A Series of Nanobody Variants Against a Restriction Endonuclease

On a restriction endonuclease from Exiguobacterium, the nanobody covers a patch of strands and neighboring helices, where aromatic and aliphatic side chains lie among charged ones. All structures and effects described here come from computation, not from experiment.

Target sequence: MILAFLTPSLALRIDRMEGREFEEFLGEVFDRAGYKVEVTQASGDFGADLLIEDESGYRIAVQAKRYNGKVGLEAVQQVAAAVPFYGVDEGWVVTNSVYTEAAYQLAEPNRVRLIAREELFAFAKEIGVR

Starting binder sequence: EVQLVESGGGLVQPGGSLRLSCAASGFTFSKYHMSWVRQAPGKGLEWIGEILKVRLVFYNPSLKSLVTISRDNSKNTLYLQMNSLRAEDTATYYCTANPFLGGPDIESLEYWGQGTTVTVSS

A model of the two together, with the target as the first chain:
Amino acid sequence: MILAFLTPSLALRIDRMEGREFEEFLGEVFDRAGYKVEVTQASGDFGADLLIEDESGYRIAVQAKRYNGKVGLEAVQQVAAAVPFYGVDEGWVVTNSVYTEAAYQLAEPNRVRLIAREELFAFAKEIGVR
Amino acid sequence: EVQLVESGGGLVQPGGSLRLSCAASGFTFSKYHMSWVRQAPGKGLEWIGEILKVRLVFYNPSLKSLVTISRDNSKNTLYLQMNSLRAEDTATYYCTANPFLGGPDIESLEYWGQGTTVTVSS
Repeated sequence: MILAFLTPSLALRIDRMEGREFEEFLGEVFDRAGYKVEVTQASGDFGADLLIEDESGYRIAVQAKRYNGKVGLEAVQQVAAAVPFYGVDEGWVVTNSVYTEAAYQLAEPNRVRLIAREELFAFAKEIGVR
Repeated sequence: EVQLVESGGGLVQPGGSLRLSCAASGFTFSKYHMSWVRQAPGKGLEWIGEILKVRLVFYNPSLKSLVTISRDNSKNTLYLQMNSLRAEDTATYYCTANPFLGGPDIESLEYWGQGTTVTVSS
């Protein structure tokens, strides 16, 4: 479990990012993974920082949360509202941290998926960002 | 046609580990999302997790610490690694394939294998 699961420079860089920088990082990760990526406006957003589309045309609204603490149900509420607003199929929250139990409880019935730190870092490493 | 064949089930002691495999054929494996679902005796179906064609993985949060899902597109094979097994993990484990995101909604999962049985002896 030492440094082999994640390079120290990537983890430190992600944890030091500003929120907008984290959104741009996620955009790069999803773009390299083969998604079409659209960045929403930085202010006045309706619950999503990115819109992504896979090769089959399935569209996803993504809310990015770069936090030092746990991400709560409010992030789930935000992206759940974004789904009908942007007319997409599903909502995701992505964080460099972990989620509260309440966030998981709210996410399931709202078709919101939660990507936590461990999953994000493994995915970013697989994609070879940097 | 589409075929999903699970293997690797068997008897395991509590605290043990087991790796299940699912061999897929009859479709372009790399273009499908894959899921694991289980059914304990006398219980309903329980979604374990889904690995997307791009290898991003979603887990049932109650099982997240016990399982790891991976895929090898060069071998058309899906894997489920299970650790620290408990008696309640005794179940039949099913592999599923779906060209669309299925998520926790088991009813949306299109193709199913016949299952492999894991028994955790107490």

Residues are numbered sequentially along each chain, not by an antibody scheme. Initially, the binder's CDR2 loop lies over target Trp92, Arg113 and Ile115 in the strands and reaches helical Phe123. CDR3 meets target Tyr58, while the framework contacts target Tyr104 and Glu119. Each trial modifies the parent sequence, meaning the best design so far.

Trial 1 makes R55G/F58L in CDR2. Binder Arg55 forms a salt bridge with target Glu126, and binder Phe58 rests against target Trp92, Arg113 and Ile115. According to the structural model, the pair decreases binding. The variant cannot be placed reliably, and either change could be responsible.

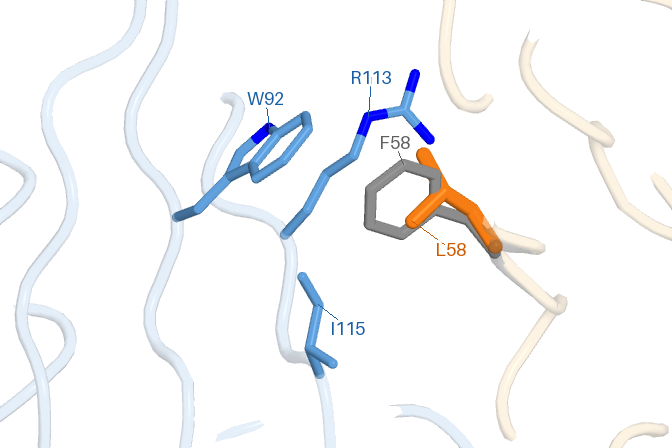
F58L overlaid on the parent pose, with the old side chain gray, the new one orange, and target Trp92, Arg113 and Ile115 blue. Here and below, any dashes link polar atoms that lie close in one sampled model; some don't hold up in repeat predictions, and the text doesn't count them.

Trial 2, R55D/F58G, alters the same salt bridge and aromatic contact. The model predicts impaired binding and yields no dependable pose. Aspartate might repel target Glu126 and glycine might leave a cavity, but these effects are not separated.

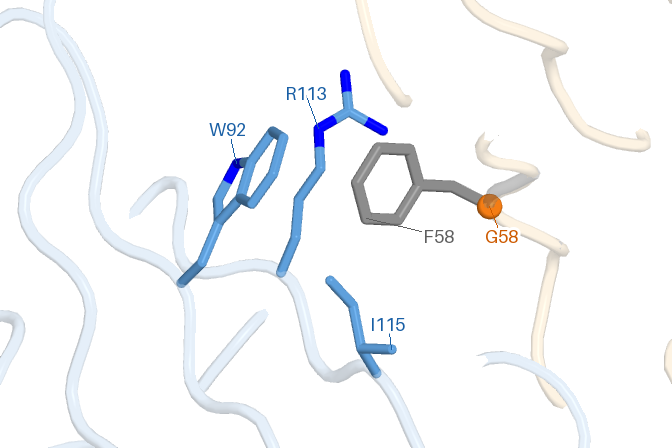
F58G overlaid on the parent pose beside target Trp92, Arg113 and Ile115.

Trial 3 tests F58L alone, replacing the ring that meets target Trp92, Arg113 and Ile115. The modelled complex appears less stable than that of the parent sequence, and its geometry is uncertain. Leucine is hydrophobic but probably cannot match the broad, flat face of phenylalanine.

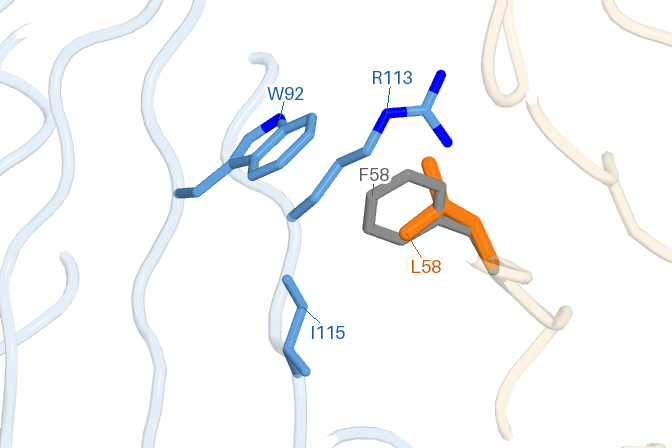
F58L on the parent pose, with target Trp92, Arg113 and Ile115.

Trial 4, F58G, removes that side chain altogether. The prediction flags a possible affinity loss, with no trustworthy pose. Together with the leucine result, this suggests that the site needs the ring's size or shape, and binder Phe58 stays.

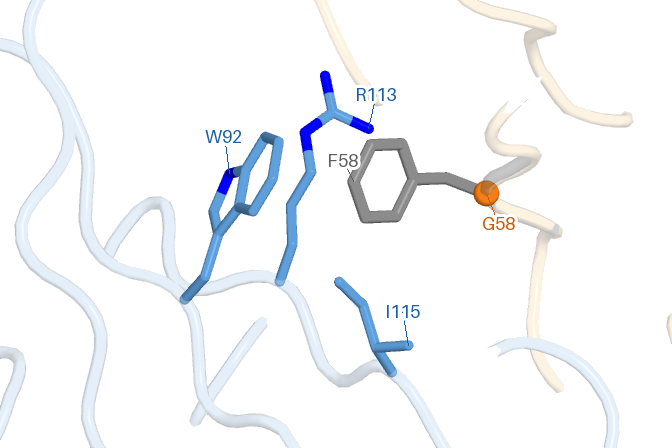
F58G on the parent pose, with target Trp92, Arg113 and Ile115.

Trial 5 makes L101P in CDR3, where binder Leu101 leans on target Tyr58. Predicted binding improves, and the change enters the parent sequence. Proline meets the same tyrosine. Its compact ring may fit the aromatic face well while also restraining the loop backbone.

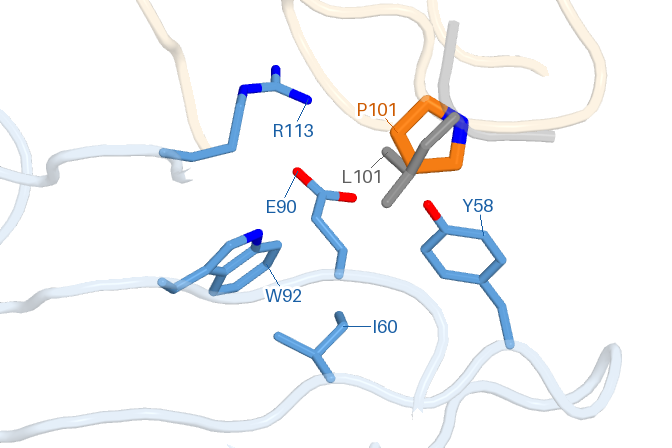
L101P among target Tyr58, Ile60, Glu90, Trp92 and Arg113.

Trial 6 makes K53Y/R55G in CDR2. Binder Lys53 now forms salt bridges with target Asp54 and Glu55, while binder Arg55 lies against target Glu126 and pairs with its charge. In the structural model, binding decreases sharply. No reliable pose emerges. Losing charge pairing at both sites may be costly, although neither change is isolated.

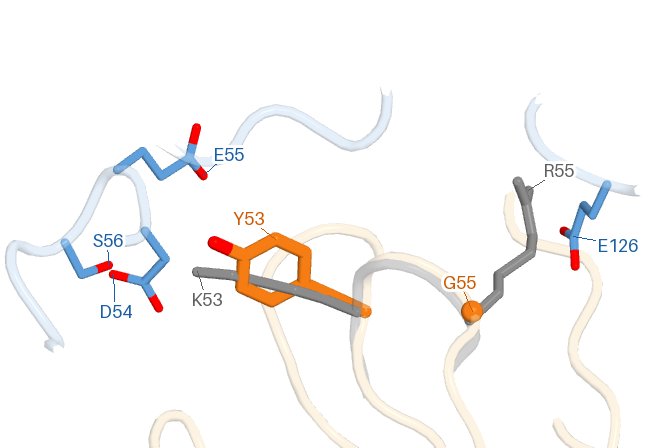
K53Y/R55G overlaid on the parent pose near target Asp54, Glu55, Ser56 and Glu126.

Trial 7, P101F, replaces the CDR3 proline lying against target Tyr58. The model reports greatly impaired binding and cannot position the variant with confidence. Phenylalanine may be too bulky here, and it also gives up proline's backbone restraint.

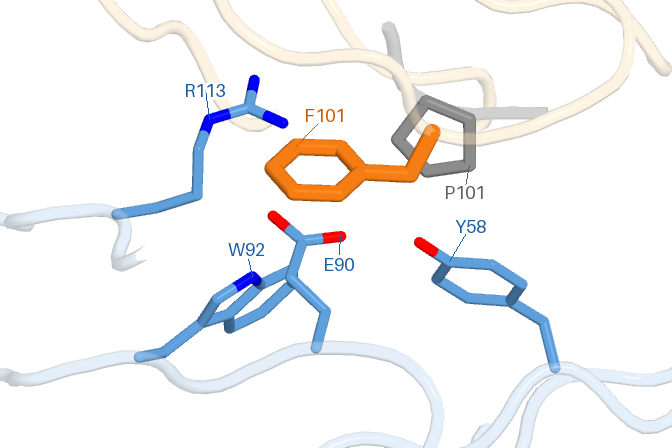
P101F overlaid on the parent pose near target Tyr58, Glu90, Trp92 and Arg113.

Trial 8 makes F100K in CDR3, where binder Phe100 only grazes target Tyr58. The computed complex appears more stable, and the change is carried forward. Lysine finds no lasting partner, so contacts do not explain the gain. A polar side chain may simply suit an exposed position.

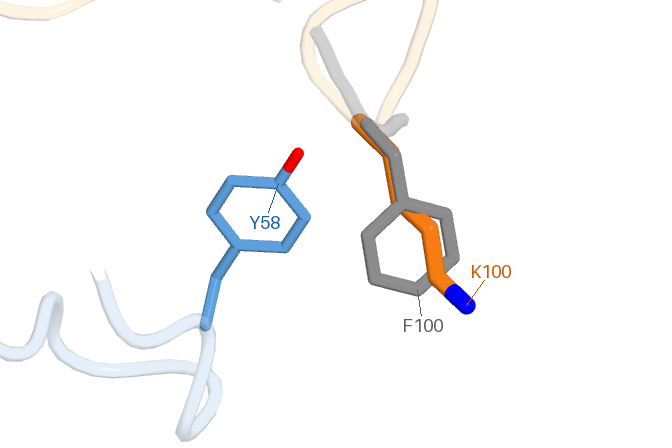
F100K beside target Tyr58.

Trial 9 makes K31V in CDR1, where binder Lys31 has marginal contact with target Glu55. The calculation points to a loss of affinity, so lysine remains. Valine makes no persistent contact, and the lost positive charge may have offered longer-range attraction to that acidic loop residue.

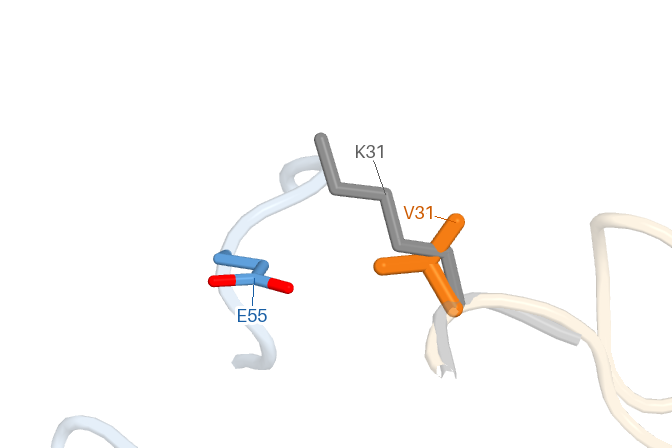
K31V beside target Glu55.

Trial 10, L52G, removes a CDR2 side chain that sits against target Trp92. Predicted binding deteriorates severely, leaving no dependable pose. Glycine probably opens a gap beside the tryptophan and may also loosen the loop.

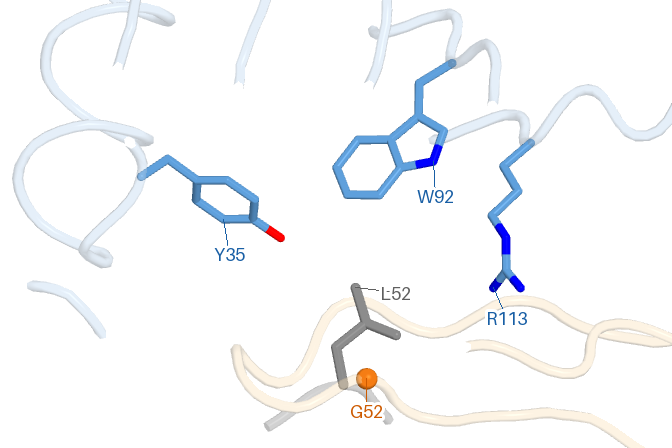
L52G overlaid on the parent pose near target Tyr35, Trp92 and Arg113.

Trial 11 makes R55G/P99S. Binder Arg55 still pairs with target Glu126, whereas Pro99 in CDR3 has no regular target contact. According to the model, the pair increases binding, and both changes are kept. Binder Gly55 only brushes target Phe123, and binder Ser99 gains no steady partner. The salt bridge thus seems dispensable in this setting. Altered loop geometry might account for the gain, but neither change can be credited alone.

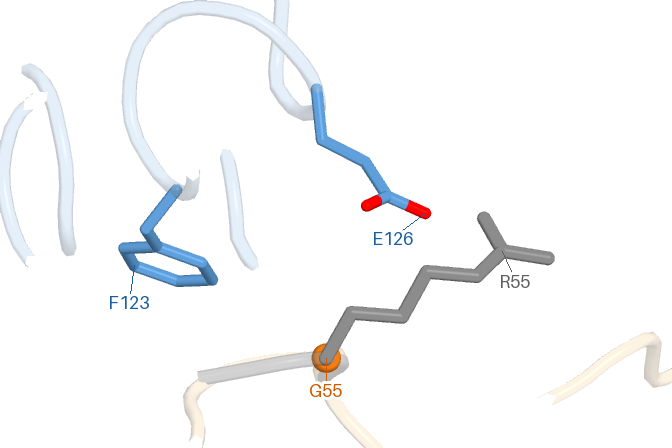
R55G beside target Phe123 and Glu126.

Trial 12, L52T, returns to the CDR2 leucine against target Trp92. The model predicts impaired binding, so leucine is retained. Threonine makes no sustained contact, probably because it is too short and polar to cover the tryptophan, an explanation consistent with the glycine result.

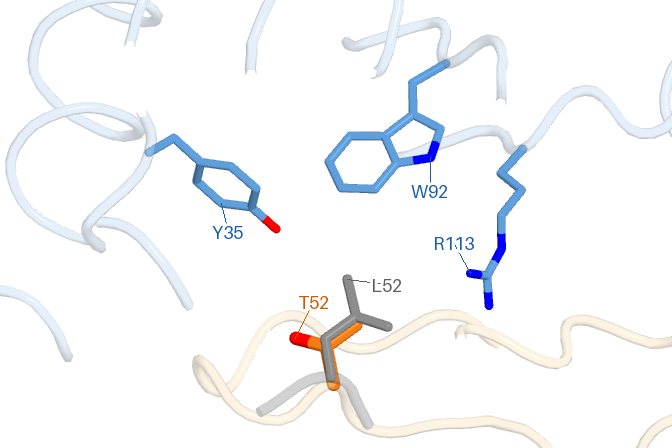
L52T near target Tyr35, Trp92 and Arg113.

Trial 13 makes H33N in CDR1, where binder His33 has no consistent target partner. The modelled complex appears about as stable as that of the parent sequence, which stays unchanged. Asparagine is similarly unengaged, suggesting that neither residue contributes much directly.

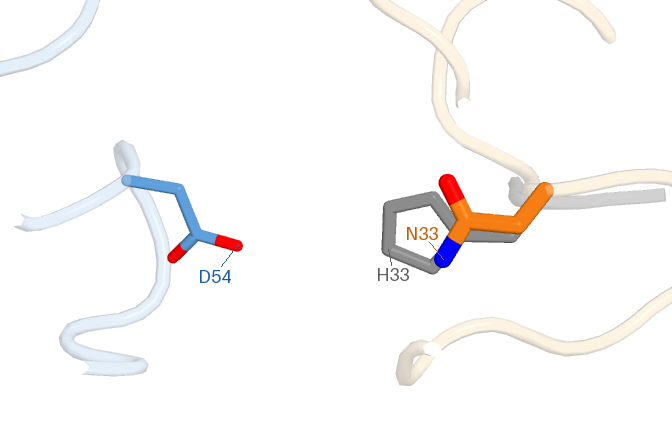
H33N near target Asp54.

Trial 14, S99R, replaces the CDR3 serine that lacks a steady target contact. The prediction indicates little effect on affinity, and serine remains. Arginine also finds no lasting partner, which may be why its size and charge are tolerated.

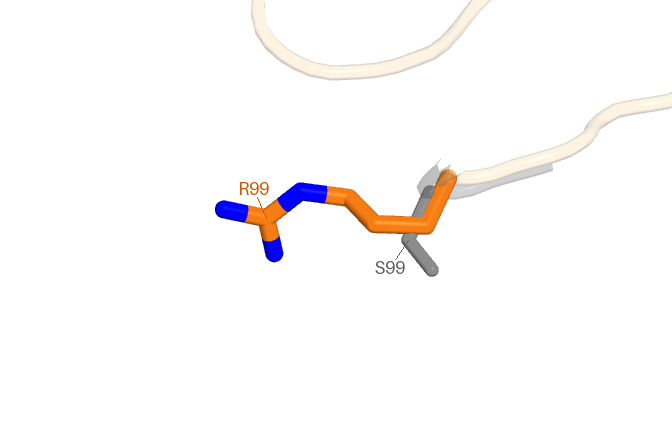
S99R, with no target residue near enough to draw.

Trial 15 makes P101R, again replacing the CDR3 proline against target Tyr58. Computed binding deteriorates greatly, and the variant has no reliable placement. Like phenylalanine, arginine may be too large for a position that accommodates leucine and favors proline. It might also repel nearby target Arg113.

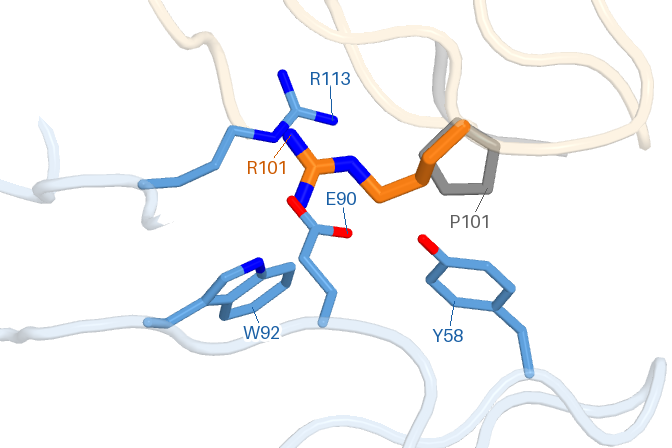
P101R overlaid on the parent pose near target Tyr58, Glu90, Trp92 and Arg113.

The best design of the series is that of trial 11, carrying R55G/P99S/F100K/L101P. Its predicted binding is far better than that of the start, although the modelled interface is only moderately certain.

Final binder sequence: EVQLVESGGGLVQPGGSLRLSCAASGFTFSKYHMSWVRQAPGKGLEWIGEILKVGLVFYNPSLKSLVTISRDNSKNTLYLQMNSLRAEDTATYYCTANSKPGGPDIESLEYWGQGTTVTVSS

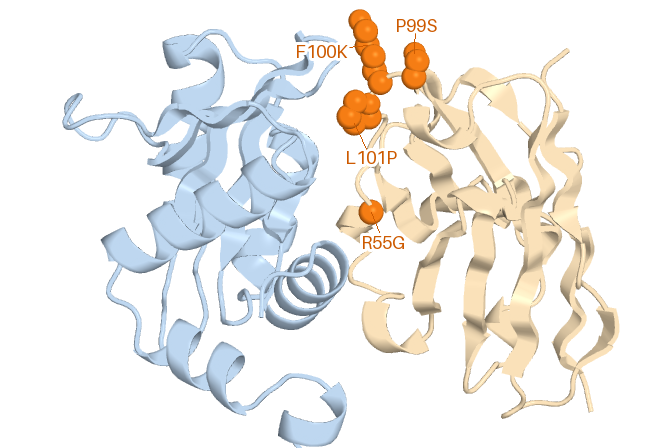
The whole final complex, with the target pale blue, the binder pale orange, and side chains that differ from the start as orange spheres.

For this target, the predictions favor a hydrophobic CDR2 face, with leucine at binder position 52 and phenylalanine at 58 against target Trp92. Binder Val54 and Leu56, which are not varied, extend this face to target Tyr35, Ile115 and Phe123. Around it, binder Glu50, Lys53 and Lys64 form salt bridges with target Arg113, Glu55 and Glu119, respectively, while binder Tyr59 meets target Glu119 and binder Pro61 meets target Tyr104. None of these surrounding contacts is tested singly.

Elsewhere in the binder, the predictions prefer compact proline at 101 against target Tyr58, lysine at 31 and 100, and glycine at 55 together with serine at 99. Positions 33 and 99 show some latitude. The changes to avoid are smaller side chains at 52 or 58, bulky ones at 101, and the combination K53Y/R55G.